A phenylalanine on a short helix is the landmark of this site on the WSC domain of a polycystin-1-related protein from the coral Acropora millepora. Two serines precede it, and largely polar loops surround it. The binder is an antibody Fv, and each mutant is made from, and compared with, the best design so far. All structures and outcomes here come from computer prediction, and none has been measured in an experiment.

Target sequence: VPWLVGCYRYDFDSSIEVSYHLDHAEPFSCVRLCASNESFRYAAVKNGRSCLCLARVEEKNRLNSSFCDVSCSEEMVNFTCGGKNVASVYSTA

Starting design: VH: QITLKESGPTLVKPTQTLTLTCTVSGFSVARYHVHWIRQPPGKALEWLGVIFMNGNKEYNAAFMSRLTITKDNSKNQVVLTMNNMDPVDTATYYCARLETGLYSFGYWGQGTLVTVSS VL: DIQMTQSPSSLSASVGDRVTITCKASQDVEYYLAWYQQKPGKAPKLLIYDATNRATGVPDRFSGSGYGTDFTFTISSLQPEDIATYFCQQLYSTPFTFGQGTKLEIK

This is the structural model for those sequences.
């Protein structure tokens, strides 16, 4: 089960080392993808369906989890998939 | 049409436990966060806490020793429980939701006045 | 906790007047600030989000400005139906705190 780390501003910092854009990504598939490379400790999901793999997160970019108010697909209830200018970050561990 | 409606007792005695239920329609509590906010008569609104779509919670530290928020996804309901009520807790209690993309409370229940007195 | 201080606490104005209400945050809240209208016995209604943007269906006479700690809400030409109490709220960090309100009356 994906472990939610928090809600982070994306695009405004150098915390992202490598990214993938996947249509239809959800927290489980995003975590699996990012975990294939041990240097990616985090899987960020945004826009309801995009997956980004991160080596680290910057705590200065953490916002209240209420800002991650975009749910994932209809089948993926109970999980957040980002929000306006923010991503839901999950642990790959 | 999105609606939220608070229900529960309107009169509570000091030291008793308040339980309020927010019943929502037009959206699922499994896909949206739901907040509780109260307003003492003639005073400012006070944010109490939130239950996230994933079931995690965050409480206002001023209330967290007495406050529990839970939900039932199958009934589409969110429940506020507040222990050890005191007359200063007399207020109108609202459940509310952020409007998607606005990061501001665009949806509110009608509110329920809870009076705490002997 | 971030304190939100509004002024004035009450205000009397005539129909057609320009009305200005200010809200000051005790800490930088960037643009995470909302303005609400509340009529007696009713829940608040969202007017302004992100400090400056009107919510859907809100008339053009309502506007907001500011960034950081100092925010202004303006009604450009007061209408009879605008009698209400107006609140700001910061959404930068929890607890999401509200201003104490400004009660607006018609002379």
């Amino acid at each position: 089960v994906p472990w939610l780390v928090g809600c982070y501003r994306y695009d405004f910092d150098s915390s992202i080392e490598v990214s993938y854009h996947l249509d239809h990504a959800e927290p489980f598939s995003c975590v699996r993808l990012c975990a294939s490379n041990e240097s990616f400790r985090y899987a960020a999901v945004k826009n309801g369906r995009s997956c980004l793999c991160l080596a680290r997160v910057e705590e200065k970019n953490r916002l209240n989890s209420s800002f991650c108010d975009v749910s994932c697909s209809e089948e993926m209830v109970n999980f957040t998939c980002g929000g306006k200018n923010v991503a839901s970050v999950y642990s790959t561990a | 049409q999105i609606t939220l409606k608070e229900s529960g007792p309107t009169l509570v005695k000091p030291t008793q436990t308040l339980t309020l239920t927010c019943t929502v329609s037009g959206f699922s509590v499994a896909r949206y966060h739901v907040h509780w906010i109260r307003q003492p008569p003639g005073k400012a609104l006070e944010w109490l806490g939130v239950i996230f779509m994933n079931g995690n919670k965050e409480y206002n530290a001023a209330f967290m020793s007495r406050l529990t928020i839970t939900k039932d996804n199958s009934k589409n309901q969110v429940v506020l429980t507040m222990n050890n009520m005191d007359p200063v807790d007399t207020a109108t209690y609202y459940c509310a939701r952020l409007e998607t993309g606005l990061y501001s409370f665009g949806y509110w229940g009608q509110g329920t006045l809870v009076t705490v007195s002997s | 906790d971030i304190q939100m201080t509004q002024s004035p606490s009450s205000l009397s104005a005539s129909v057609g007047d320009r009305v200005t209400i200010t809200c000051k945050a005790s800490q930088d809240v960037e643009y995470y600030l909302a303005w609400y209208q509340q009529k007696p016995g009713k829940a608040p209604k969202l007017l302004i989000y992100d400090a400056t943007n009107r919510a859907t269906g809100v008339p053009d006479r309502f506007s907001g400005s500011g960034y950081g700690t100092d925010f202004t809400f303006t009604i450009s030409s007061l209408q009879p139906e605008d009698i209400a109490t107006y609140f700001c709220q910061q959404l930068y960090s929890t607890p999401f705190t509200f201003g104490q309100g400004t009660k607006l009356e018609i002379k």

Numbering is sequential along each chain, with no antibody scheme. Binder residues are marked VH or VL, and unmarked residues belong to the target. In the starting model, the landmark F67 lies against VH Y103 and VL Y32. VH H33 and VH F52 meet the helix at S66, while VH R31 and VH M53 reach the loop that follows. VL E30 forms a salt bridge with R9, as does VL D50 with K84.

With VH F52L+E99V+L102I, the predicted interaction with the target is essentially unaffected. In CDR-H2, the smaller VH L52 keeps its contact with S66 but gives up S65. In CDR-H3, VH 99 only grazes D69 as either residue, and VH 102 has no steady partner. Little changes at the edited positions, and the starting design stays.

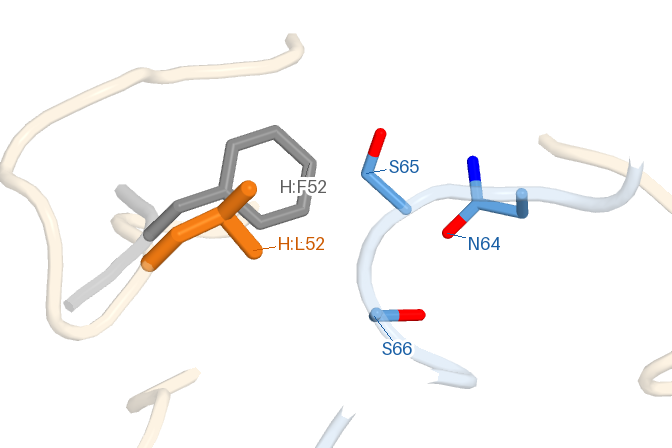
VH F52L beside target N64, S65 and S66, with the old side chain in gray, the new one in orange and target residues in blue. The close-ups each come from a single predicted structure, whose polar contacts are dashed; the description keeps to bonds found in a majority of the models.

Grafting VH F52L+N56D and VL Y92L onto the starting design improves its predicted grip. VH L52 covers S65 and S66 as the phenylalanine did, and VH 56 makes no steady contact before or after. In CDR-L3, VL Y92 only brushed F67, whereas VL L92 hydrogen bonds to N64 through its backbone, perhaps because the loop settles differently without the ring. VH Y103 gains a hydrogen bond to S66 as VH L98 leaves it. This mutant cannot divide the credit, and all three substitutions are carried forward.

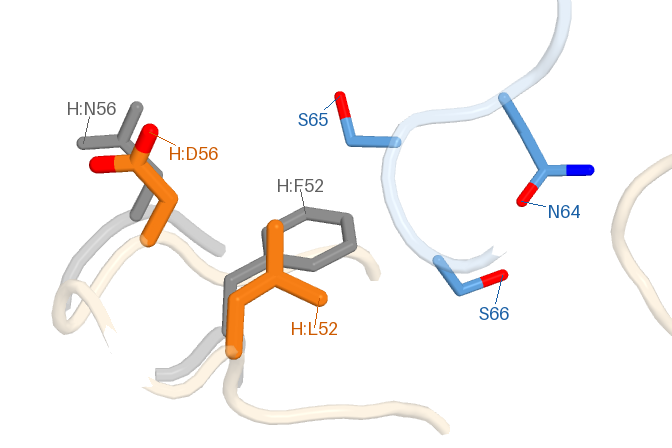
VH F52L+N56D with target N64, S65 and S66.

In the VL E30Q+D50Y mutant, the modelled hold on the target is far weaker. Both acids formed salt bridges, VL E30 with R9 and VL D50 with K84, and with neutral replacements the binder cannot be placed reliably. Charge pairing probably anchors VL, though either loss could be responsible.

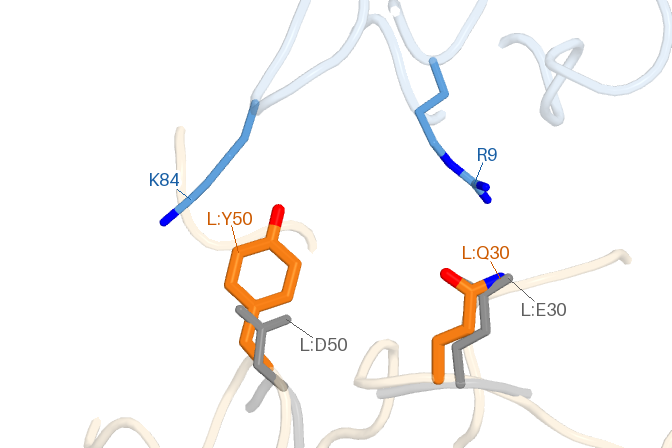
VL E30Q+D50Y with target R9 and K84.

Next to the best design so far, VH E99V is predicted to bind about equally well. The glutamate has no steady contact, and the valine merely skims D69. The charge seems dispensable here, but removing it brings no clear gain and the mutant is set aside.

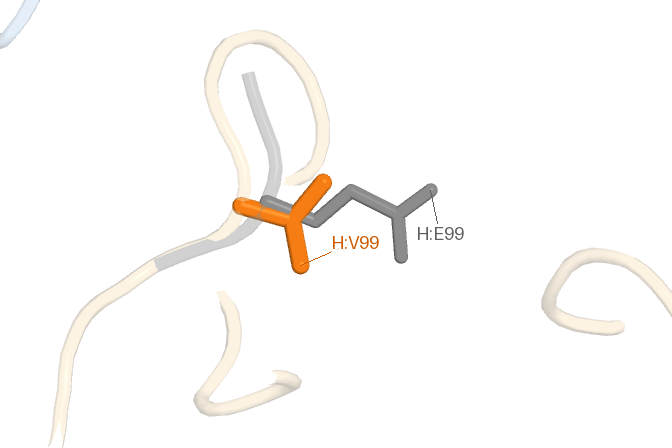
VH E99V, with no target residue near enough to be drawn.

The computed interaction suffers greatly with VH M53L+Y103S and VL L92Y. VH M53 lay across D69, S71, F79 and T80, VH Y103 bonded to S66 and rested on F67, and the VL L92 backbone held N64. No trustworthy pose remains. Serine cannot replace an aromatic surface, and branched leucine may fit less easily than flexible methionine, but the effects cannot be separated.

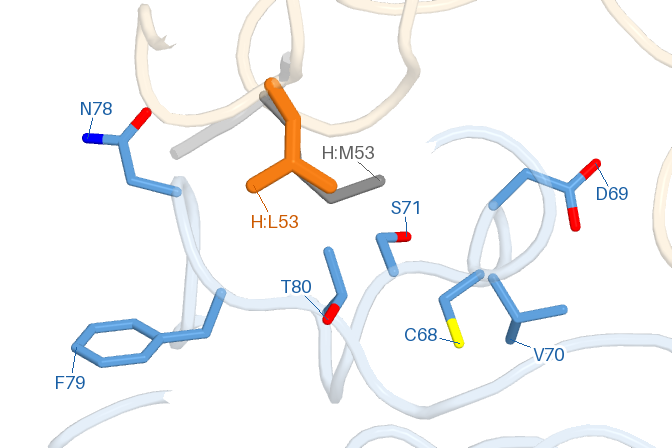
VH M53L among target residues including D69, S71, F79 and T80.

Adding VH E99V and VL S93G leaves the predicted grip about the same. VH V99 again skims D69, and VL G93 loses the serine's faint contact with N64. The VH G101 backbone gains a hydrogen bond to K84, while VH Y103 loses its bond to S66. Both edited positions look peripheral, and this mutant is not kept.

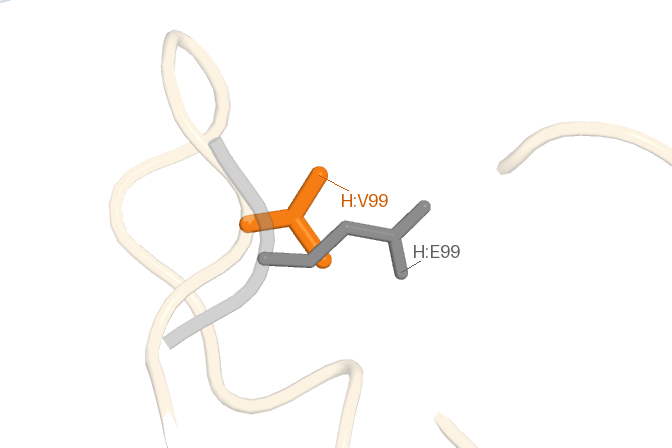
VH E99V, with no target residue within drawing range.

With VH R31M and VL Y49W, the modelled hold is weaker. In CDR-H1, VH R31 hydrogen bonded to S71 and to the backbone of C72 and S73. Methionine preserves the packing against S71, E74 and V77, but its side chain has no donors for those bonds. The framework residue VL W49 leans more fully on K84, while VL F96 loses N64. The missing hydrogen bonds are a plausible cause, although the tryptophan may contribute.

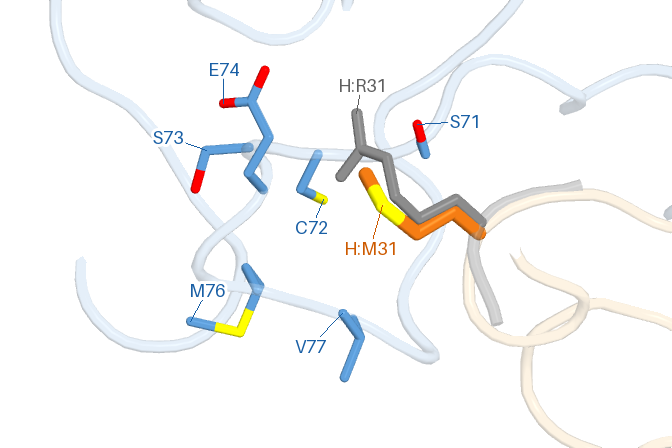
VH R31M beside target S71, C72, S73, E74 and V77.

Compared with the best design so far, VL F96W is expected to bind slightly worse. The larger CDR-L3 ring keeps N64 and adds F67, but contacts shift across VH. Among the changes, VH H35 gains a bond to S66, VH R31 loses the S73 backbone and VH M53 trades F79 for N78. The extra bulk may nudge the whole Fv, so a local gain need not help overall.

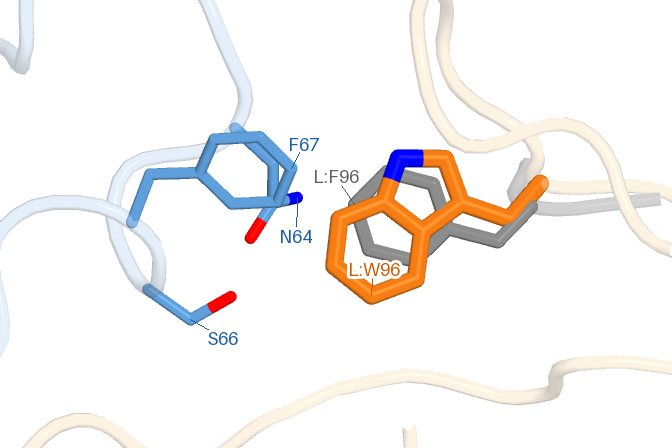
VL F96W with target N64, S66 and F67, the old binder overlaid on the new pose.

The predicted interaction is largely unaffected by VH L52R and VL S93L. Where leucine packed against the helix serines, VH R52 hydrogen bonds to N64 and S66 and still rests on S65. VL L93 has no steady contact. VH Y103 loses its bond to S66 and VL F96 its contact with N64, so gains and losses may cancel. Neither substitution is kept.

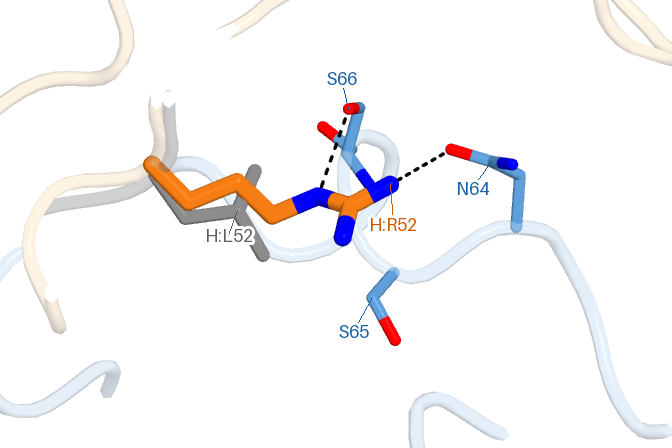
VH L52R with target N64, S65 and S66.

Introducing VH M53Y and VL D50L+L92Y loosens the computed grip drastically, leaving no dependable pose. The mutant removes the acid that paired with K84, puts a rigid ring where methionine fitted between D69 and T80, and reverts the residue whose backbone held N64. Any of these could do the damage.

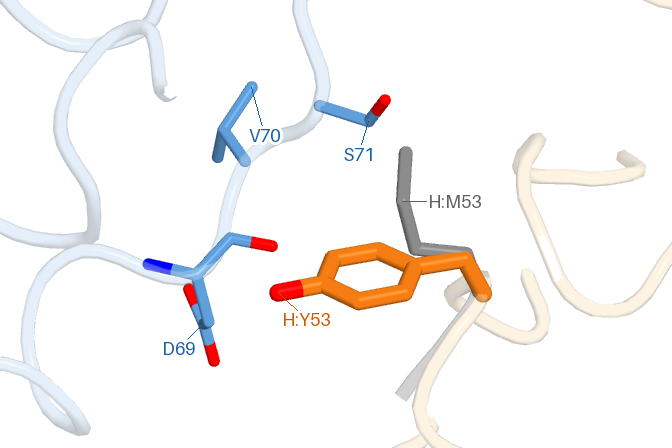
VH M53Y with target D69, V70 and S71, the old binder overlaid on the new pose.

In the mutant carrying VH E99V and VL T94D, the predicted hold is stronger. VL T94 simply packed against N64, whereas VL D94 also hydrogen bonds to it, and a carboxylate is a good acceptor for an asparagine amide. VH V99 has no steady contact. Elsewhere, VH H35 bonds to S66, and the backbone bond with N78 passes from VH A30 to VH N54. Since VH E99V alone was neutral, the aspartate is the likely source of the gain. Both are carried forward.

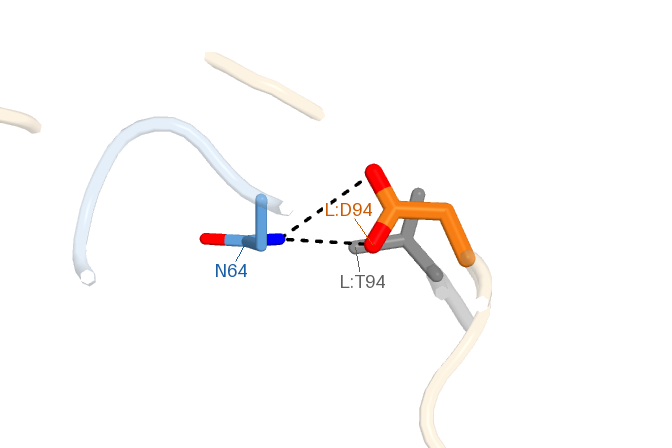
VL T94D with target N64, the old binder overlaid on the new pose.

Against this new best design, VH L52F with VL D94T is predicted to bind slightly worse. Either residue at VH 52 covers S65 and S66, but VL T94 loses the hydrogen bond to N64 and hardly reaches it. The bond from VH H35 to S66 also goes. This fits a preference for aspartate at VL 94, without ruling out a cost from the phenylalanine.

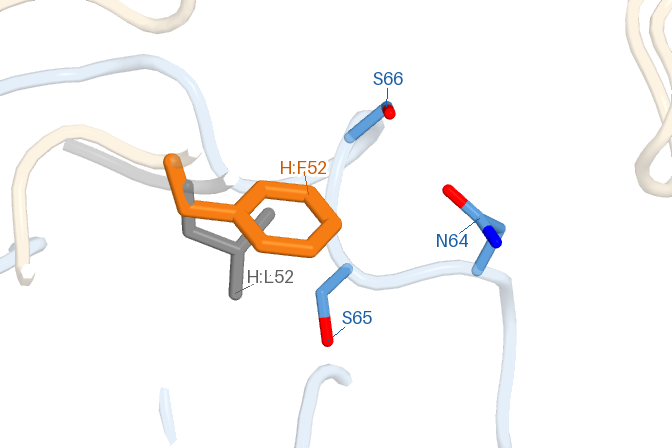
VH L52F with target N64, S65 and S66.

With VH L52F+M53F+L102I, the modelled interaction suffers severely, and the binder has no reliable placement. VH M53 had been touching D69, S71, N78 and T80. Phenylalanine at VH 52 and isoleucine at VH 102 have each appeared without such a collapse, so suspicion falls on the stiff ring at VH 53, though it is not tested alone.

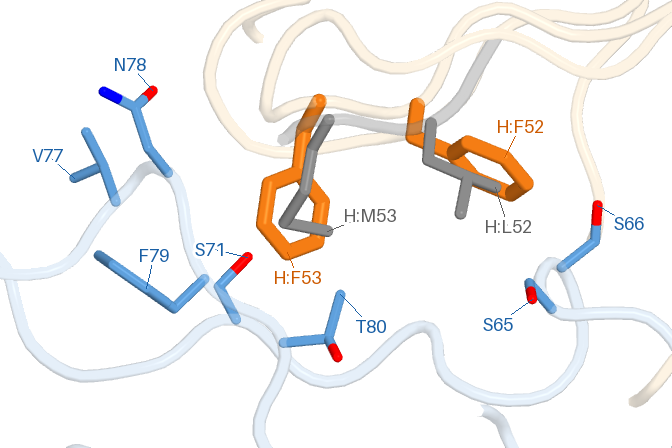
VH L52F+M53F with target residues including S65, S66, S71, N78 and T80.

Putting VH D56N into the best design so far loosens its predicted grip. This reversion isolates an earlier substitution and shows that the aspartate is favored. The contacts do not explain why, since both residues only graze L4 and the mutant even gains contacts elsewhere. A longer-range effect of the negative charge is one possibility.

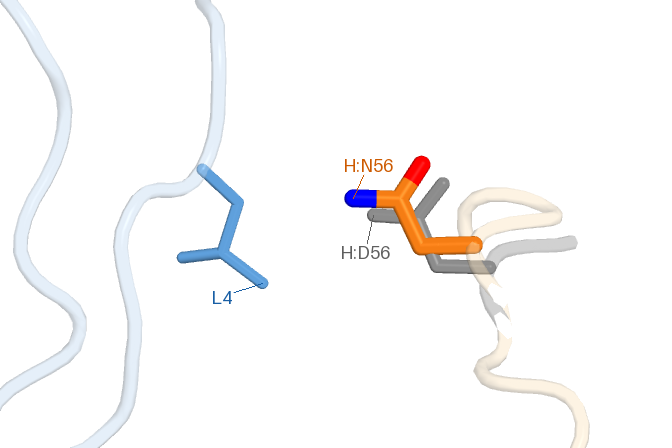
VH D56N with target L4.

In the VH H33K+N54Q mutant, the computed hold is far weaker. VH H33 sat against S66 and D69 and hydrogen bonded to the C68 backbone, while VH N54 paired backbone to backbone with N78. A flexible lysine may be unable to copy the compact ring's fit, but the new pose is too uncertain to interpret and the glutamine may share the blame.

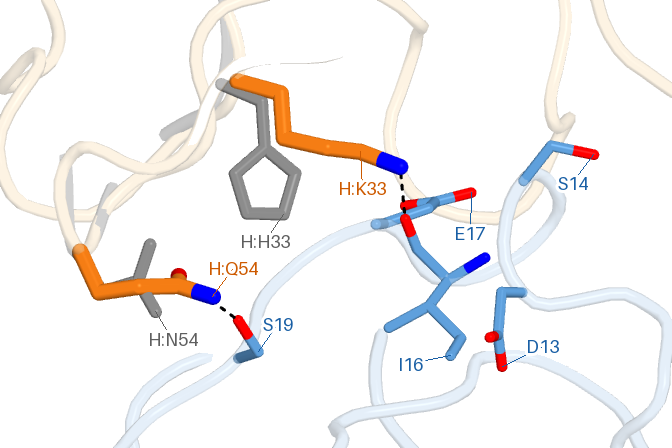
VH H33K+N54Q with target D13, S14, I16, E17 and S19, the old binder overlaid on the new pose.

Next to the best design so far, VL L33F is expected to bind slightly better. Neither residue touches the target steadily, so contacts offer no explanation. This CDR-L1 position usually points into the domain, where a larger side chain might adjust the loop bearing VL E30 and VL Y32. The substitution is carried forward.

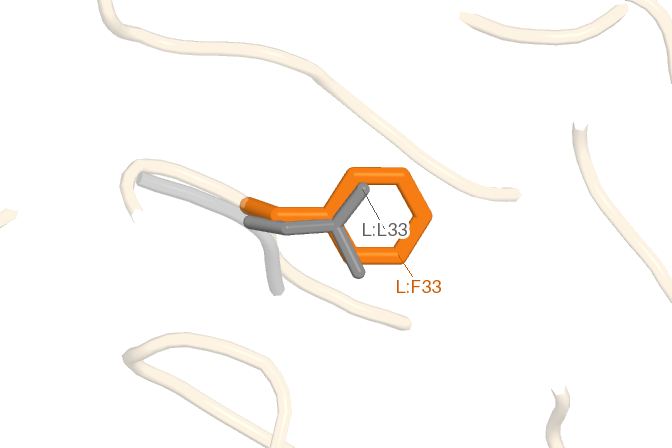
VL L33F, with no target residue close enough to appear.

The predicted interaction is little changed by VH M53R and VL S93G. VH R53 keeps the packing on S71, N78 and T80, gives up D69, and hydrogen bonds to S71 and the V77 backbone. Being long and unbranched near its base, arginine may follow the same path as methionine. VL 93 has no steady contact either way, but VL D94 loses N64, which may offset the new bonds. The mutant is not kept.

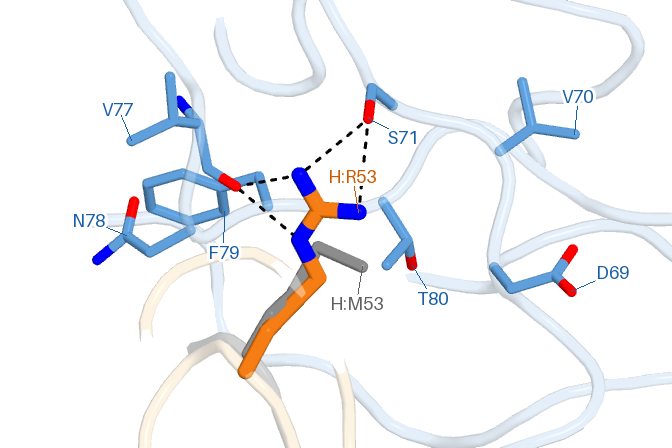
VH M53R with target residues including D69, S71, V77, N78 and T80.

Grafting on VH V50L and VL D50W+D94K loosens the modelled grip sharply, and no credible pose is found. VH V50 was only in marginal contact with N64 and S66, but VL D50 paired with K84 and VL D94 bonded to N64. Replacing these acids with a bulky ring and a positive charge plausibly undoes both pairings, though no substitution is isolated.

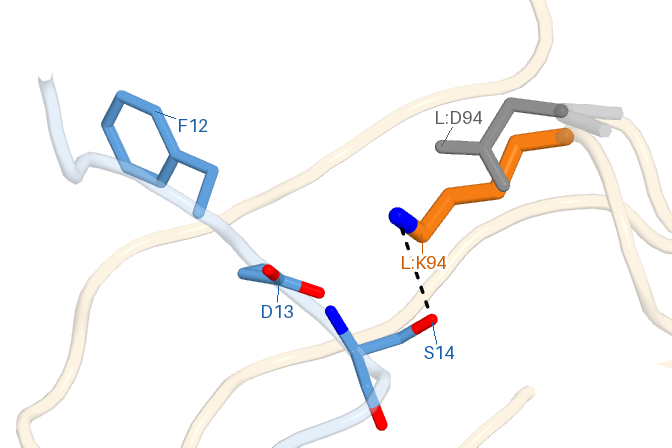
VL D94K with target F12, D13 and S14, the old binder overlaid on the new pose.

The best design overall carries VH F52L+N56D+E99V and VL L33F+Y92L+T94D. It is predicted to bind far better than the starting design, and its interface is modelled with confidence.

Final design: VH: QITLKESGPTLVKPTQTLTLTCTVSGFSVARYHVHWIRQPPGKALEWLGVILMNGDKEYNAAFMSRLTITKDNSKNQVVLTMNNMDPVDTATYYCARLVTGLYSFGYWGQGTLVTVSS VL: DIQMTQSPSSLSASVGDRVTITCKASQDVEYYFAWYQQKPGKAPKLLIYDATNRATGVPDRFSGSGYGTDFTFTISSLQPEDIATYFCQQLLSDPFTFGQGTKLEIK

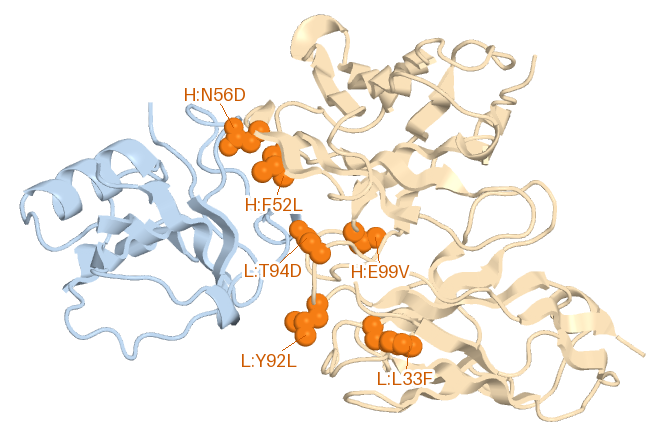
The final complex, with the target in pale blue, the binder in pale orange and the side chains that differ from the start as orange spheres.

The predictions favor a binder that surrounds F67 with aromatic and aliphatic side chains, here VH L98, VH Y103, VL Y32, VL L91 and VL F96. The neighboring serines are met by VH H33, VH H35 and VH L52, the last a fairly tolerant position. Around this center they favor acids: VL E30 for R9, VL D50 for K84, VH E58 for R62 and VL D94 for N64. Along the loop from D69 to T80, long flexible side chains fare best, with arginine at VH 31 and methionine or arginine at VH 53. VH D56 and, slightly, VL F33 help without any firm contact.

The changes to avoid, with the caution that most appear only in combinations, are removing the VL acids or VH D56, putting leucine or an aromatic ring at VH 53, shrinking VH Y103, and replacing VH R31 or VH H33. Enlarging VL F96 to tryptophan carries a small predicted cost, even though it adds a contact with the target.